Designing a nanobody against a DUF2288 domain-containing protein

The target is a DUF2288 domain-containing protein from Pseudomonadota.

Target sequence: MADSPEQLRARLEAETGPISWSELERHFARGVVIHVARELDLVEVAARMVEDDKDTMTSWLDTGQVNPATDEQARDWQDRSARFRAVVAAPWVVVQEQ

Starting nanobody, numbered sequentially along its chain: QVQLQESGGGLVQSGGSLRLSCAASRNLFLYLEMGWYRQAPGNQRELVASISFYGRTDYVDSVKGRFTISRDIAENTVYLQMNSLNPEDTAVYYCKGEEYTRGRTYDYWGKGTQVTVSS

This is the structural model for those sequences.
């Protein structure tokens, strides 16, 4: 049975957890880290990805609120030993800095 | 600029297999949809298979069960595995990437790779 919107969101919330840059680095090396801006709801972004919502994702990419992590971001995160909330929307690791 | 480069085409006998590759210059997440199209002489270019940013795949009926679209995110590459080829699959195969930026959709096409299936 396909998840309802409520069920999907609850599952993603339950799968959200902390990750440090040192743990995230290997995923960054594989190109699968997706950064989410502070003003967005991490779980909502993951839900839009799982539902293949291209219209919403286009809007977030256009404003820079969601982006595949860049080398510049990774260097900054390493310098600051950044910590994140993360949720998996396979194959992507979706992260928001705390 | 986005650049897409196809490879893997060639001449193969009926019943054979080929694997096409499409190397993208940017992270595959930025292509909200990628796909393979083909054009035989005298025909319009037609969709063969597509893969969305999340990984949802679609196929035209004539290739279902024979062709598989896939990707390697770390290598920014999309593949088309073509099995059980027949002469009607003969065409130039093109990789297409749909990128959204600044409120607009931009379509990027590779140069194409020839697939020829002999009887």
């Amino acid at each position: 049975m396909a998840d309802s919107p409520e069920q999907l969101r609850a599952r993603l919330e339950a799968e959200t957890g902390p990750i440090s840059w040192s743990e995230l680095e290997r995923h960054f090396a594989r190109g699968v880290v997706i950064h989410v801006a502070r003003e967005l709801d991490l779980v909502e972004v993951a839900a839009r990805m799982v539902e293949d919502d291209k219209d919403t994702m286009t809007s977030w990419l256009d404003t820079g609120q969601v982006n595949p992590a860049t080398d510049e971001q990774a260097r900054d995160w390493q310098d600051r030993s950044a910590r994140f909330r993360a949720v998996v929307a396979a194959p992507w690791v979706v992260v928001q800095e705390q | 600029q986005v650049q897409l480069q196809e490879s893997g085409g060639g001449l193969v006998q009926s019943g054979g297999s080929l694997r096409l590759s499409c190397a993208a210059s940017r992270n595959l997440f930025l292509y909200l949809e990628m796909g393979w199209y083909r054009q035989a002489p005298g025909n319009q270019r037609e969709l063969v298979a597509s893969i969305s940013f999340y990984g949802r795949t679609d196929y035209v009926d004539s290739v279902k069960g024979r062709f598989t679209i896939s990707r390697d995110i770390a290598e920014n590459t999309v593949y088309l595995q073509m099995n059980s080829l027949n002469p009607e699959d003969t065409a130039v195969y093109y990789c297409k990437g749909e990128e959204y930026t600044r409120g607009r959709t931009y379509d990027y096409w590779g140069k194409g790779t020839q697939v020829t299936v002999s009887s």

Nothing here is measured in a laboratory: every structure and outcome comes from a computer prediction of the interface.

1. What happens when the binder has isoleucine in place of Asn27 in CDR1 and histidine in place of Thr101 in CDR3? Prediction: The pair is expected to impair binding severely. In the starting design, Asn27 hydrogen-bonds to the backbone of target Gly31 and rests against target Pro68, while Thr101 only grazes target Asp62. The mutant cannot be placed reliably on the target. Isoleucine's side chain cannot form that hydrogen bond, which may matter, but either mutation could be responsible.

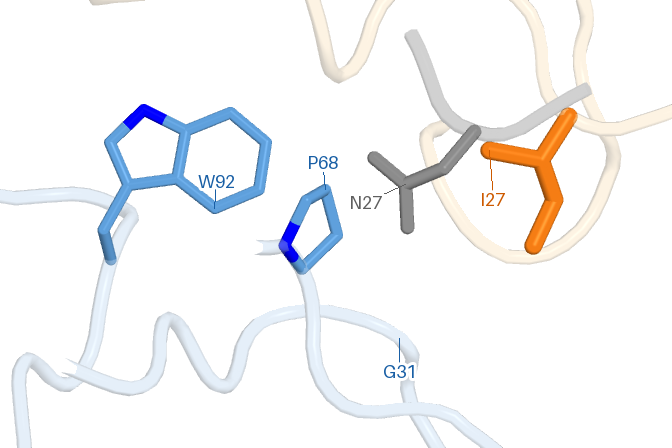
Isoleucine in place of binder Asn27 near target Gly31, Pro68 and Trp92, with the old side chain gray, the new one orange and target residues blue. Only one of the repeated predictions is pictured each time, with dashes for its possible hydrogen bonds; the text follows the consensus of the predictions, so the two can differ.

2. What does isoleucine in place of Leu28 do in the binder's CDR1? Prediction: The mutant is a far poorer predicted binder than the starting design. Neither side chain makes a lasting contact with the target, but the neighbouring binder Phe29 loses touch with target Val66. Isoleucine branches close to the backbone and might alter the loop's shape, though the contacts hardly explain so large a drop.

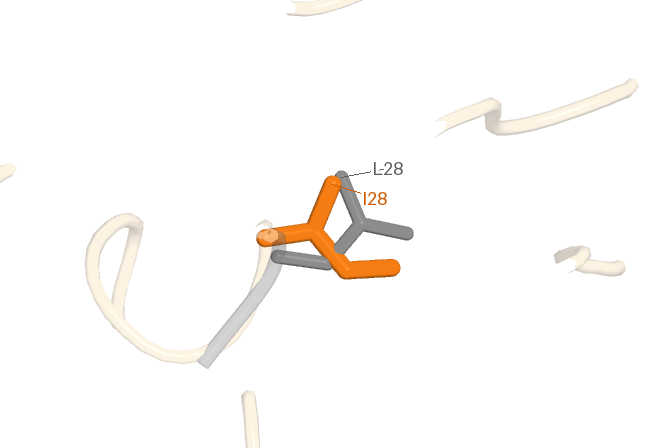
Isoleucine in place of binder Leu28, with no target residue near enough to draw.

3. How does the binder fare with leucine in place of Asn27 and lysine in place of Arg102 in CDR3? Prediction: Predicted binding is sharply reduced. Leu27 gives up the contacts with target Gly31 and Pro68, and Lys102 merely brushes target Asp62, where Arg102 makes a backbone hydrogen bond. Binder Phe29 also loses target Met57 and Val66, and binder Ala74 loses target Arg30. The losses extend beyond both mutated sites and cannot be assigned to one.

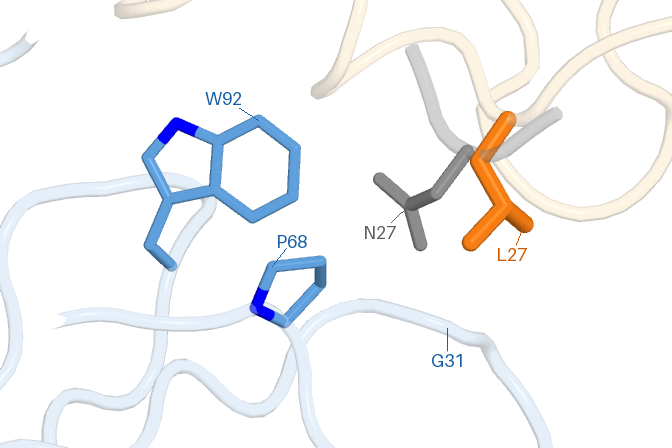
Leucine in place of binder Asn27, with target Gly31, Pro68 and Trp92.

4. What if the binder carries phenylalanine in place of Leu30 in CDR1 and tryptophan in place of Tyr100 in CDR3? Prediction: This is a much poorer predicted binder. Phe30 keeps the contact with target Pro68 and adds target Leu61, while Trp100 keeps target Thr58 and adds target Leu61 and Asp62. The contacts do not explain the decline, but they show that touching more of the target need not help.

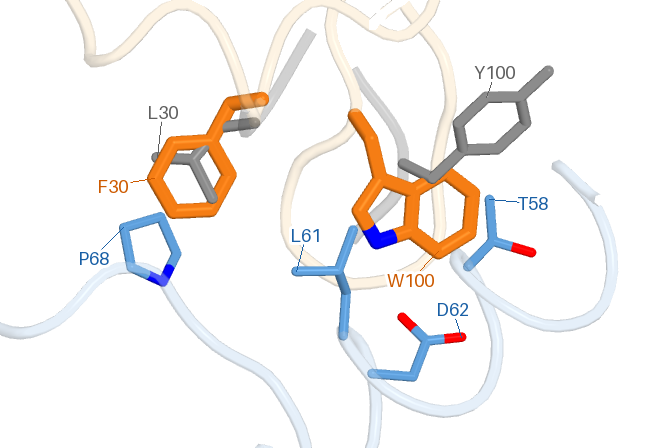
Tryptophan in place of binder Tyr100 and phenylalanine in place of Leu30, with target Thr58, Leu61, Asp62 and Pro68.

5. What is the effect of tyrosine in place of Phe53 in the binder's CDR2? Prediction: The mutation is predicted to impair binding. Both rings lie against target Met49, Asp52, Lys54 and Met57, and both residues make a backbone hydrogen bond to target Trp92. With the contacts unchanged, one possible reason is that tyrosine's added hydroxyl is poorly accommodated in this partly hydrophobic site.

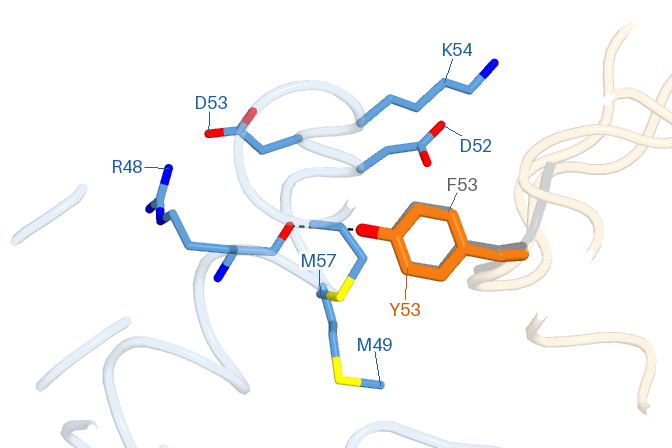
Tyrosine in place of binder Phe53, among target Met49, Asp52, Lys54 and Met57.

6. What follows from histidine in place of Ser52 and glutamate in place of Phe53, both in the binder's CDR2? Prediction: Predicted binding falls steeply, and the starting design remains the best design so far. His52 loses serine's hydrogen bond to target Asp52. The binder adopts a different pose, in which Glu53 forms salt bridges with target Arg26 and Arg30 instead of the ring's former contacts. These charge pairs apparently cannot make up for the original fit.

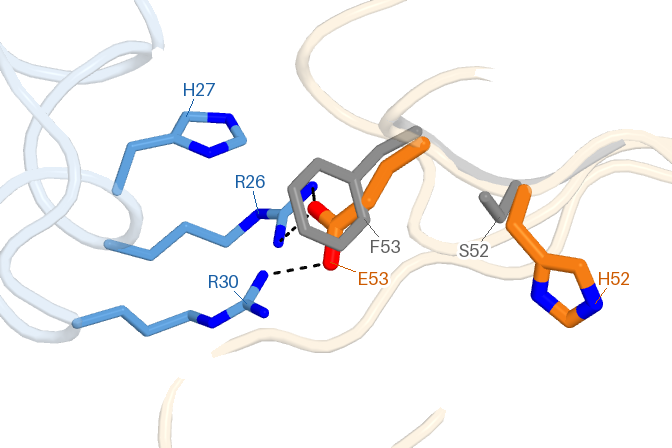
Glutamate in place of binder Phe53 and histidine in place of Ser52, with target Arg26, His27 and Arg30 and the old binder laid onto the new pose.

7. How does the binder respond to tryptophan in place of Glu99 and arginine in place of Gly103, both in CDR3? Prediction: The pair is predicted to improve binding, and this mutant becomes the best design so far. Position 99 has no stable target contact before or after, and position 103 keeps its backbone hydrogen bond to target Asp62, so these contacts do not explain the gain. Both mutations make the loop more positive, which may suit the target's acidic Asp55 and Asp62.

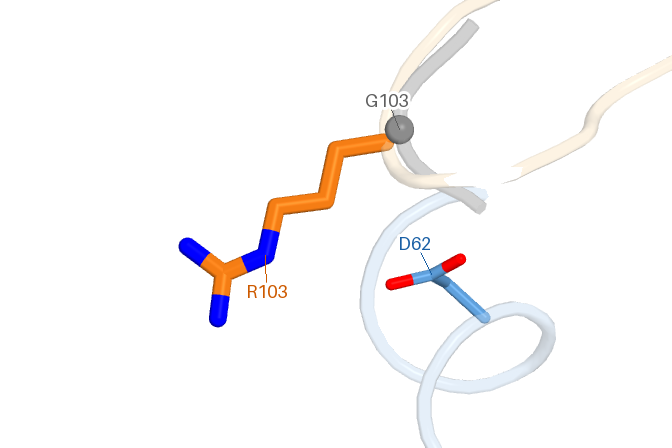
Arginine in place of binder Gly103, beside target Asp62.

8. What does serine in place of Tyr54 do in the binder's CDR2? Prediction: The mutant is a better predicted binder than the best design so far, and the serine is carried forward. Tyrosine leans on target Met49, Val50 and Ala89, whereas serine touches target Asp52 and hydrogen-bonds to it. A small polar partner for that carboxylate seems to be worth more here than a ring on the hydrophobic patch.

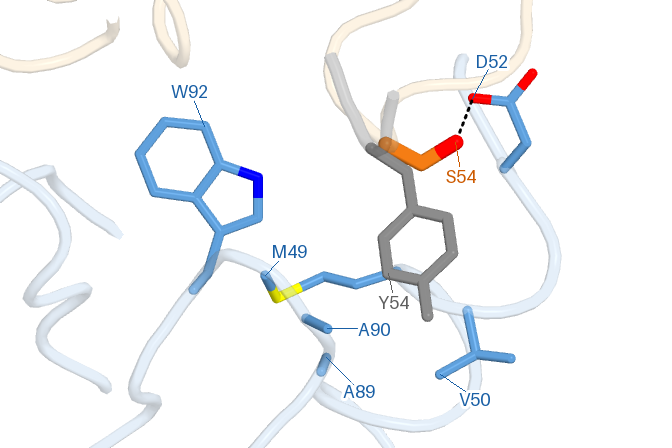
Serine in place of binder Tyr54, with target Met49, Val50, Asp52 and Ala89.

9. What happens with aspartate in place of the binder's Ser52? Prediction: Predicted binding is greatly reduced. Serine hydrogen-bonds to target Asp52, but with aspartate no dependable pose emerges. A likely reason is repulsion, since the mutation would set one negative charge beside another.

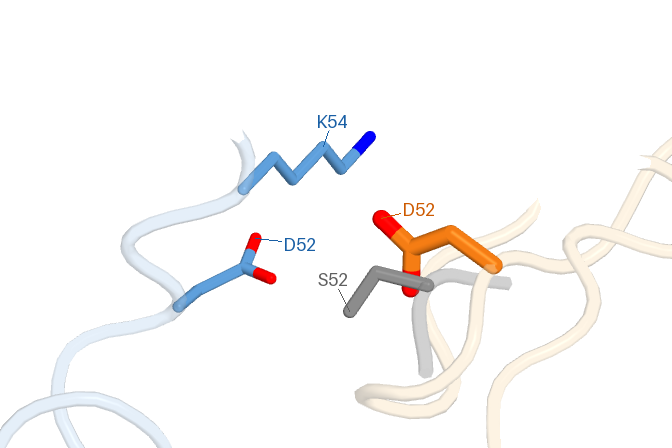
Aspartate in place of binder Ser52, with target Asp52 and Lys54.

10. What if the binder has isoleucine in place of Phe29 in CDR1 and glycine in place of Glu98 in CDR3? Prediction: Predicted binding is improved, and both mutations join the best design so far. Ile29 retains target Ile34, Met57, Pro68 and Trp92 but lacks the ring's reach to Met49, Leu61 and Val66. Position 98 makes no regular contact in either form. Elsewhere, binder Leu32 regains target Thr58 and Leu61, and binder Trp99 meets target Lys54. Binder Glu33 loses its salt bridge to that lysine, and binder Tyr100 leaves target Leu61. The smaller residues may let the loops settle differently, though neither can be credited alone.

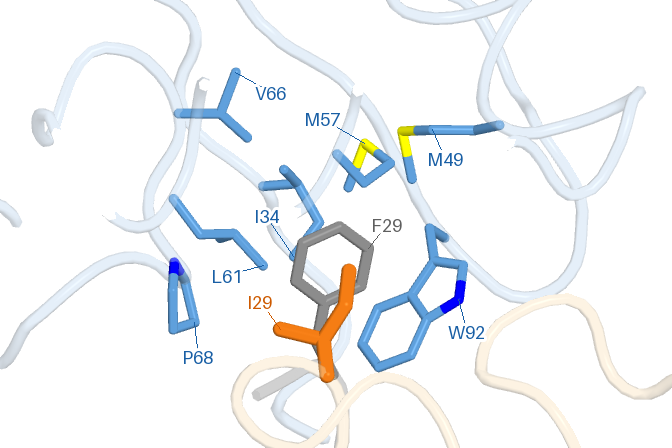
Isoleucine in place of binder Phe29, among target Ile34, Met49, Met57, Leu61, Val66, Pro68 and Trp92.

11. How does phenylalanine in place of Ser54 affect the binder? Prediction: It is predicted to impair binding heavily. The hydrogen bond from position 54 to target Asp52 disappears, and the ring settles on target Met49, Val50 and Ala89, as tyrosine does. Binder Arg56 gains a salt bridge to target Asp52, which is evidently not enough to compensate.

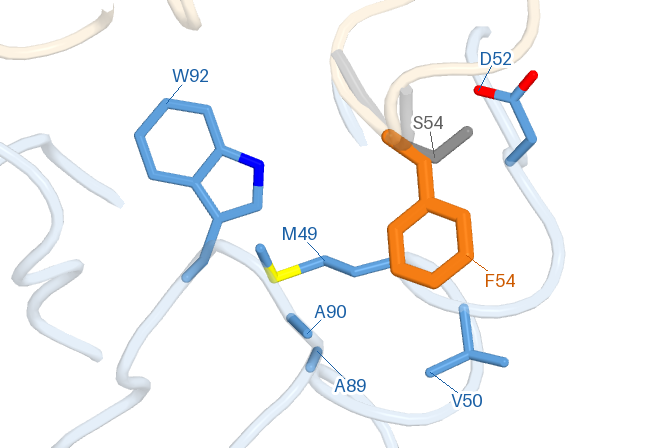
Phenylalanine in place of binder Ser54, with target Met49, Val50, Asp52 and Ala89.

12. What comes of tyrosine in place of the binder's Asn27, together with lysine in place of Arg56 in CDR2? Prediction: The result is a far poorer predicted binder. Tyr27 still meets target Pro68 but lacks the hydrogen bond to Gly31. Arg56 hydrogen-bonds to the backbone of target Val50 and lies against target Asp52, whereas lysine only skims that aspartate. Binder Trp99 also loses target Lys54 and Asp55, and binder Arg104 loses target Thr58. Either lost bond to the target's backbone could contribute.

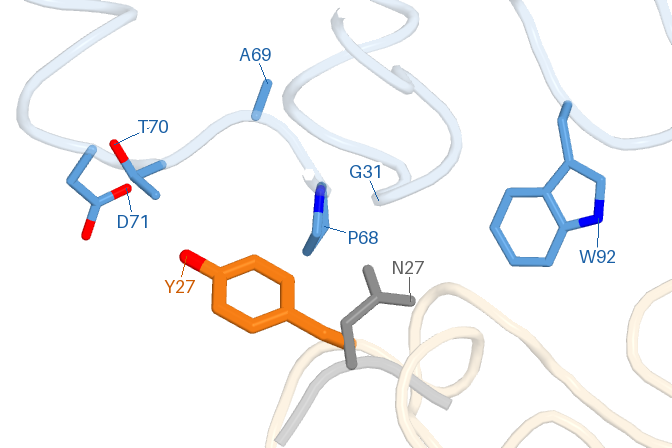
Tyrosine in place of binder Asn27, near target Gly31, Pro68 and Trp92.

13. What is the effect of tryptophan in place of Leu32 in the binder's CDR1? Prediction: Predicted binding drops a long way. Leucine sits against Thr58 and Leu61 on a target helix, while tryptophan touches target Lys54 instead. Binder Glu33 and Trp99 lose contact with that lysine, and binder Ile29 loses target Met57. The large ring probably fits leucine's space poorly and displaces its neighbours.

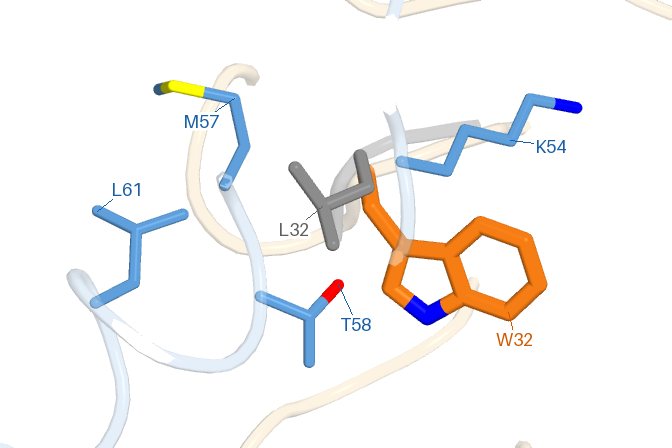
Tryptophan in place of binder Leu32, with target Lys54, Met57, Thr58 and Leu61.

14. How does the binder fare with leucine in place of Ile29 and aspartate in place of Ser54? Prediction: Together they are predicted to impair binding severely. Ile29 normally nestles among target Ile34, Met57, Pro68 and Trp92, and Ser54 bonds to target Asp52, but the mutant's placement is too uncertain to assign contacts. Repulsion between binder Asp54 and target Asp52 is plausible, although leucine's different shape may also count.

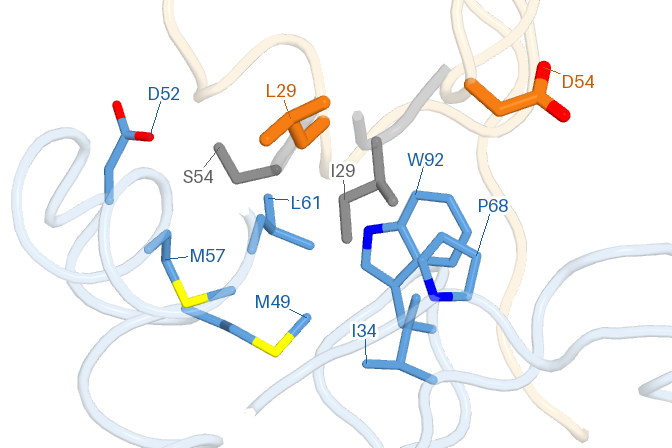
Leucine in place of binder Ile29 and aspartate in place of Ser54, with target Ile34, Asp52, Met57, Pro68 and Trp92.

15. What happens with asparagine in place of the binder's Ser54? Prediction: Predicted binding is essentially unchanged, and the best design so far keeps serine. Asparagine still touches target Asp52 but directs its hydrogen bonds to the backbone of target Met49 and Val50. Binder Glu33 recovers its salt bridge with target Lys54. The site appears to accept either compact, uncharged polar side chain.

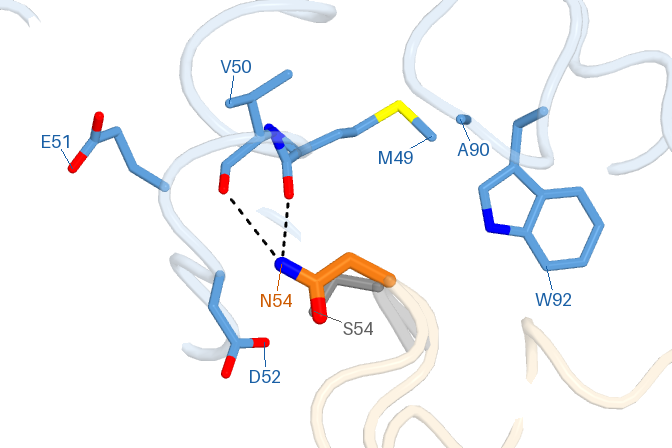
Asparagine in place of binder Ser54, near target Met49, Val50 and Asp52.

16. What does histidine in place of Leu32 do to the binder? Prediction: The mutant is a much poorer predicted binder. Leucine's contacts with target Thr58 and Leu61 give way to a glancing touch on target Lys54, which binder Glu33 and Trp99 no longer lie against. At target Asp52, binder Ser54 trades packing for a backbone hydrogen bond and binder Arg56 gains a salt bridge. As with tryptophan, a ring seems unable to reproduce leucine's aliphatic fit on the helix.

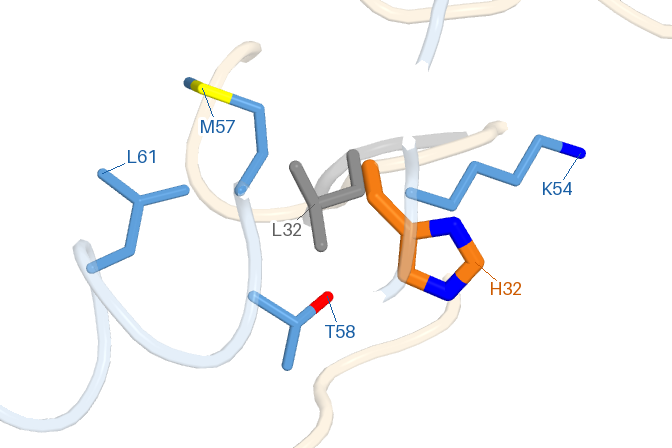
Histidine in place of binder Leu32, with target Lys54, Met57, Thr58 and Leu61.

17. What if the binder carries tryptophan in place of Ser54? Prediction: Predicted binding is strongly reduced. Tryptophan touches target Val50 and Asp52 without making serine's hydrogen bond. The pose shifts, separating binder Ile29 from target Met57 and binder Trp99 from target Lys54 and Asp55. Bulk at this CDR2 position appears to disturb the other loops too.

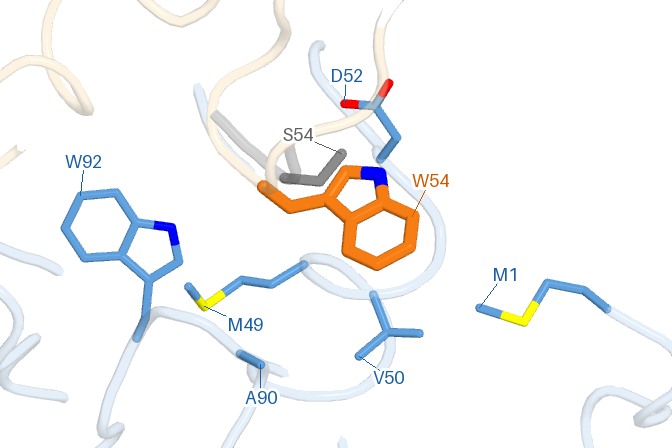
Tryptophan in place of binder Ser54, near target Met49, Val50, Asp52 and Trp92.

18. How does the binder respond to phenylalanine in place of Ser52 and histidine in place of Arg104 in CDR3? Prediction: The pair is predicted to impair binding greatly. Ser52 hydrogen-bonds to target Asp52 and Lys54, while phenylalanine simply rests on the aspartate. Arg104 lies along target Thr58 and Asp62 and forms a salt bridge with the latter, all of which histidine loses. Nearby contacts rearrange, with binder Phe53 leaving target Lys54 and binder Glu33 forming a salt bridge to it. Each mutation removes polar interactions, so both may contribute.

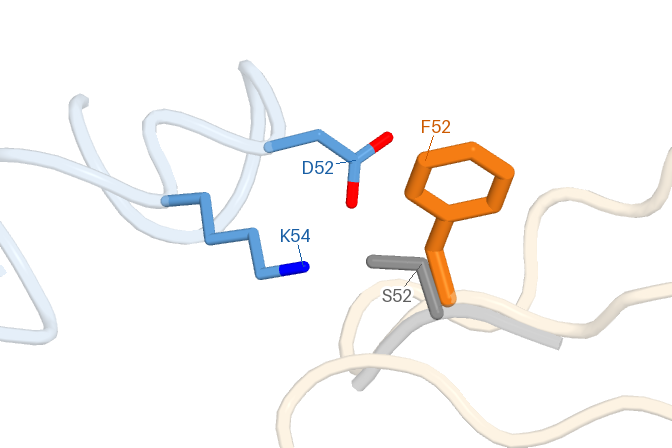
Phenylalanine in place of binder Ser52, with target Asp52 and Lys54.

19. What follows from glycine in place of Phe53 and isoleucine in place of Arg56 in the binder? Prediction: Predicted binding falls far below that of the best design so far. Glycine removes the ring that sits among target Met49, Asp52, Lys54 and Met57, and isoleucine's side chain cannot hydrogen-bond to the backbone of target Val50 as arginine does. No trustworthy pose results, perhaps because the two mutations strip away too much of CDR2's contact surface.

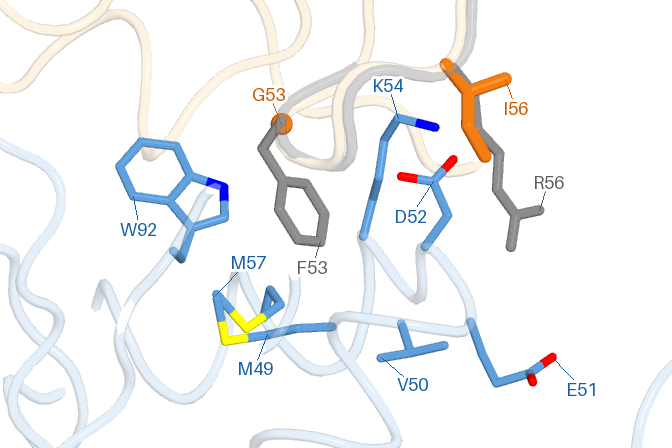
Glycine in place of binder Phe53 and isoleucine in place of Arg56, laid onto the earlier design's pose, with target Met49, Val50, Asp52, Lys54 and Met57.

The best design overall is mutant 10, a far better predicted binder than the start, with a confidently modelled interface. It carries isoleucine in place of Phe29, serine in place of Tyr54, glycine in place of Glu98, tryptophan in place of Glu99 and arginine in place of Gly103.

Final sequence: QVQLQESGGGLVQSGGSLRLSCAASRNLILYLEMGWYRQAPGNQRELVASISFSGRTDYVDSVKGRFTISRDIAENTVYLQMNSLNPEDTAVYYCKGGWYTRRRTYDYWGKGTQVTVSS

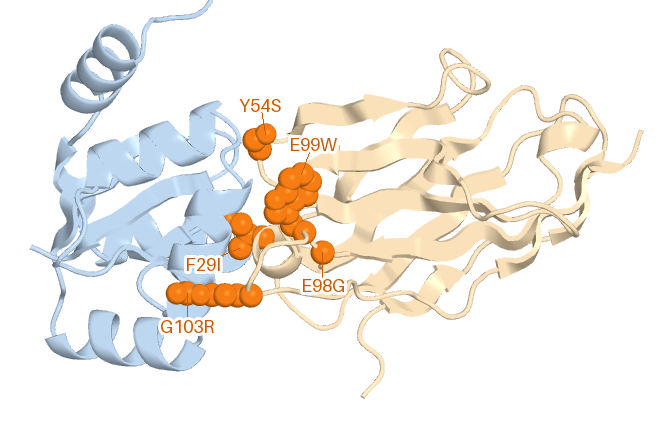
The whole final complex, with the target pale blue, the binder pale orange and side chains that differ from the start as orange spheres.

What does this target want from a binder? In CDR1, the predictions favor medium-sized aliphatic side chains: Ile29 against target Ile34, Met57, Pro68 and Trp92, Leu30 against target Pro68, and Leu32 against target Thr58 and Leu61. Binder Asn27 adds a hydrogen bond to the backbone of target Gly31. The case for Leu32 is clearest, since positions 27, 29 and 30 change only alongside other mutations.

In CDR2, they favor phenylalanine at 53, flanked by small, neutral hydrogen-bonding residues facing target Asp52: serine at 52, and serine or asparagine at 54. Binder Arg56 bonds to the target backbone nearby. In the modelled CDR3, Trp99 engages target Lys54 and Asp55, Thr101 meets target Thr58, and Arg104 pairs with target Asp62. The binder's framework Ile73 and Ala74 also touch the target but are untested.

The predictions argue against aromatic rings at binder positions 32 and 54, negative charge next to target Asp52, and mutation pairs that remove Asn27 or Arg56. Even conservative mutations need care, since tyrosine at 53 and isoleucine at 28 each reduce predicted binding with little visible change in contacts.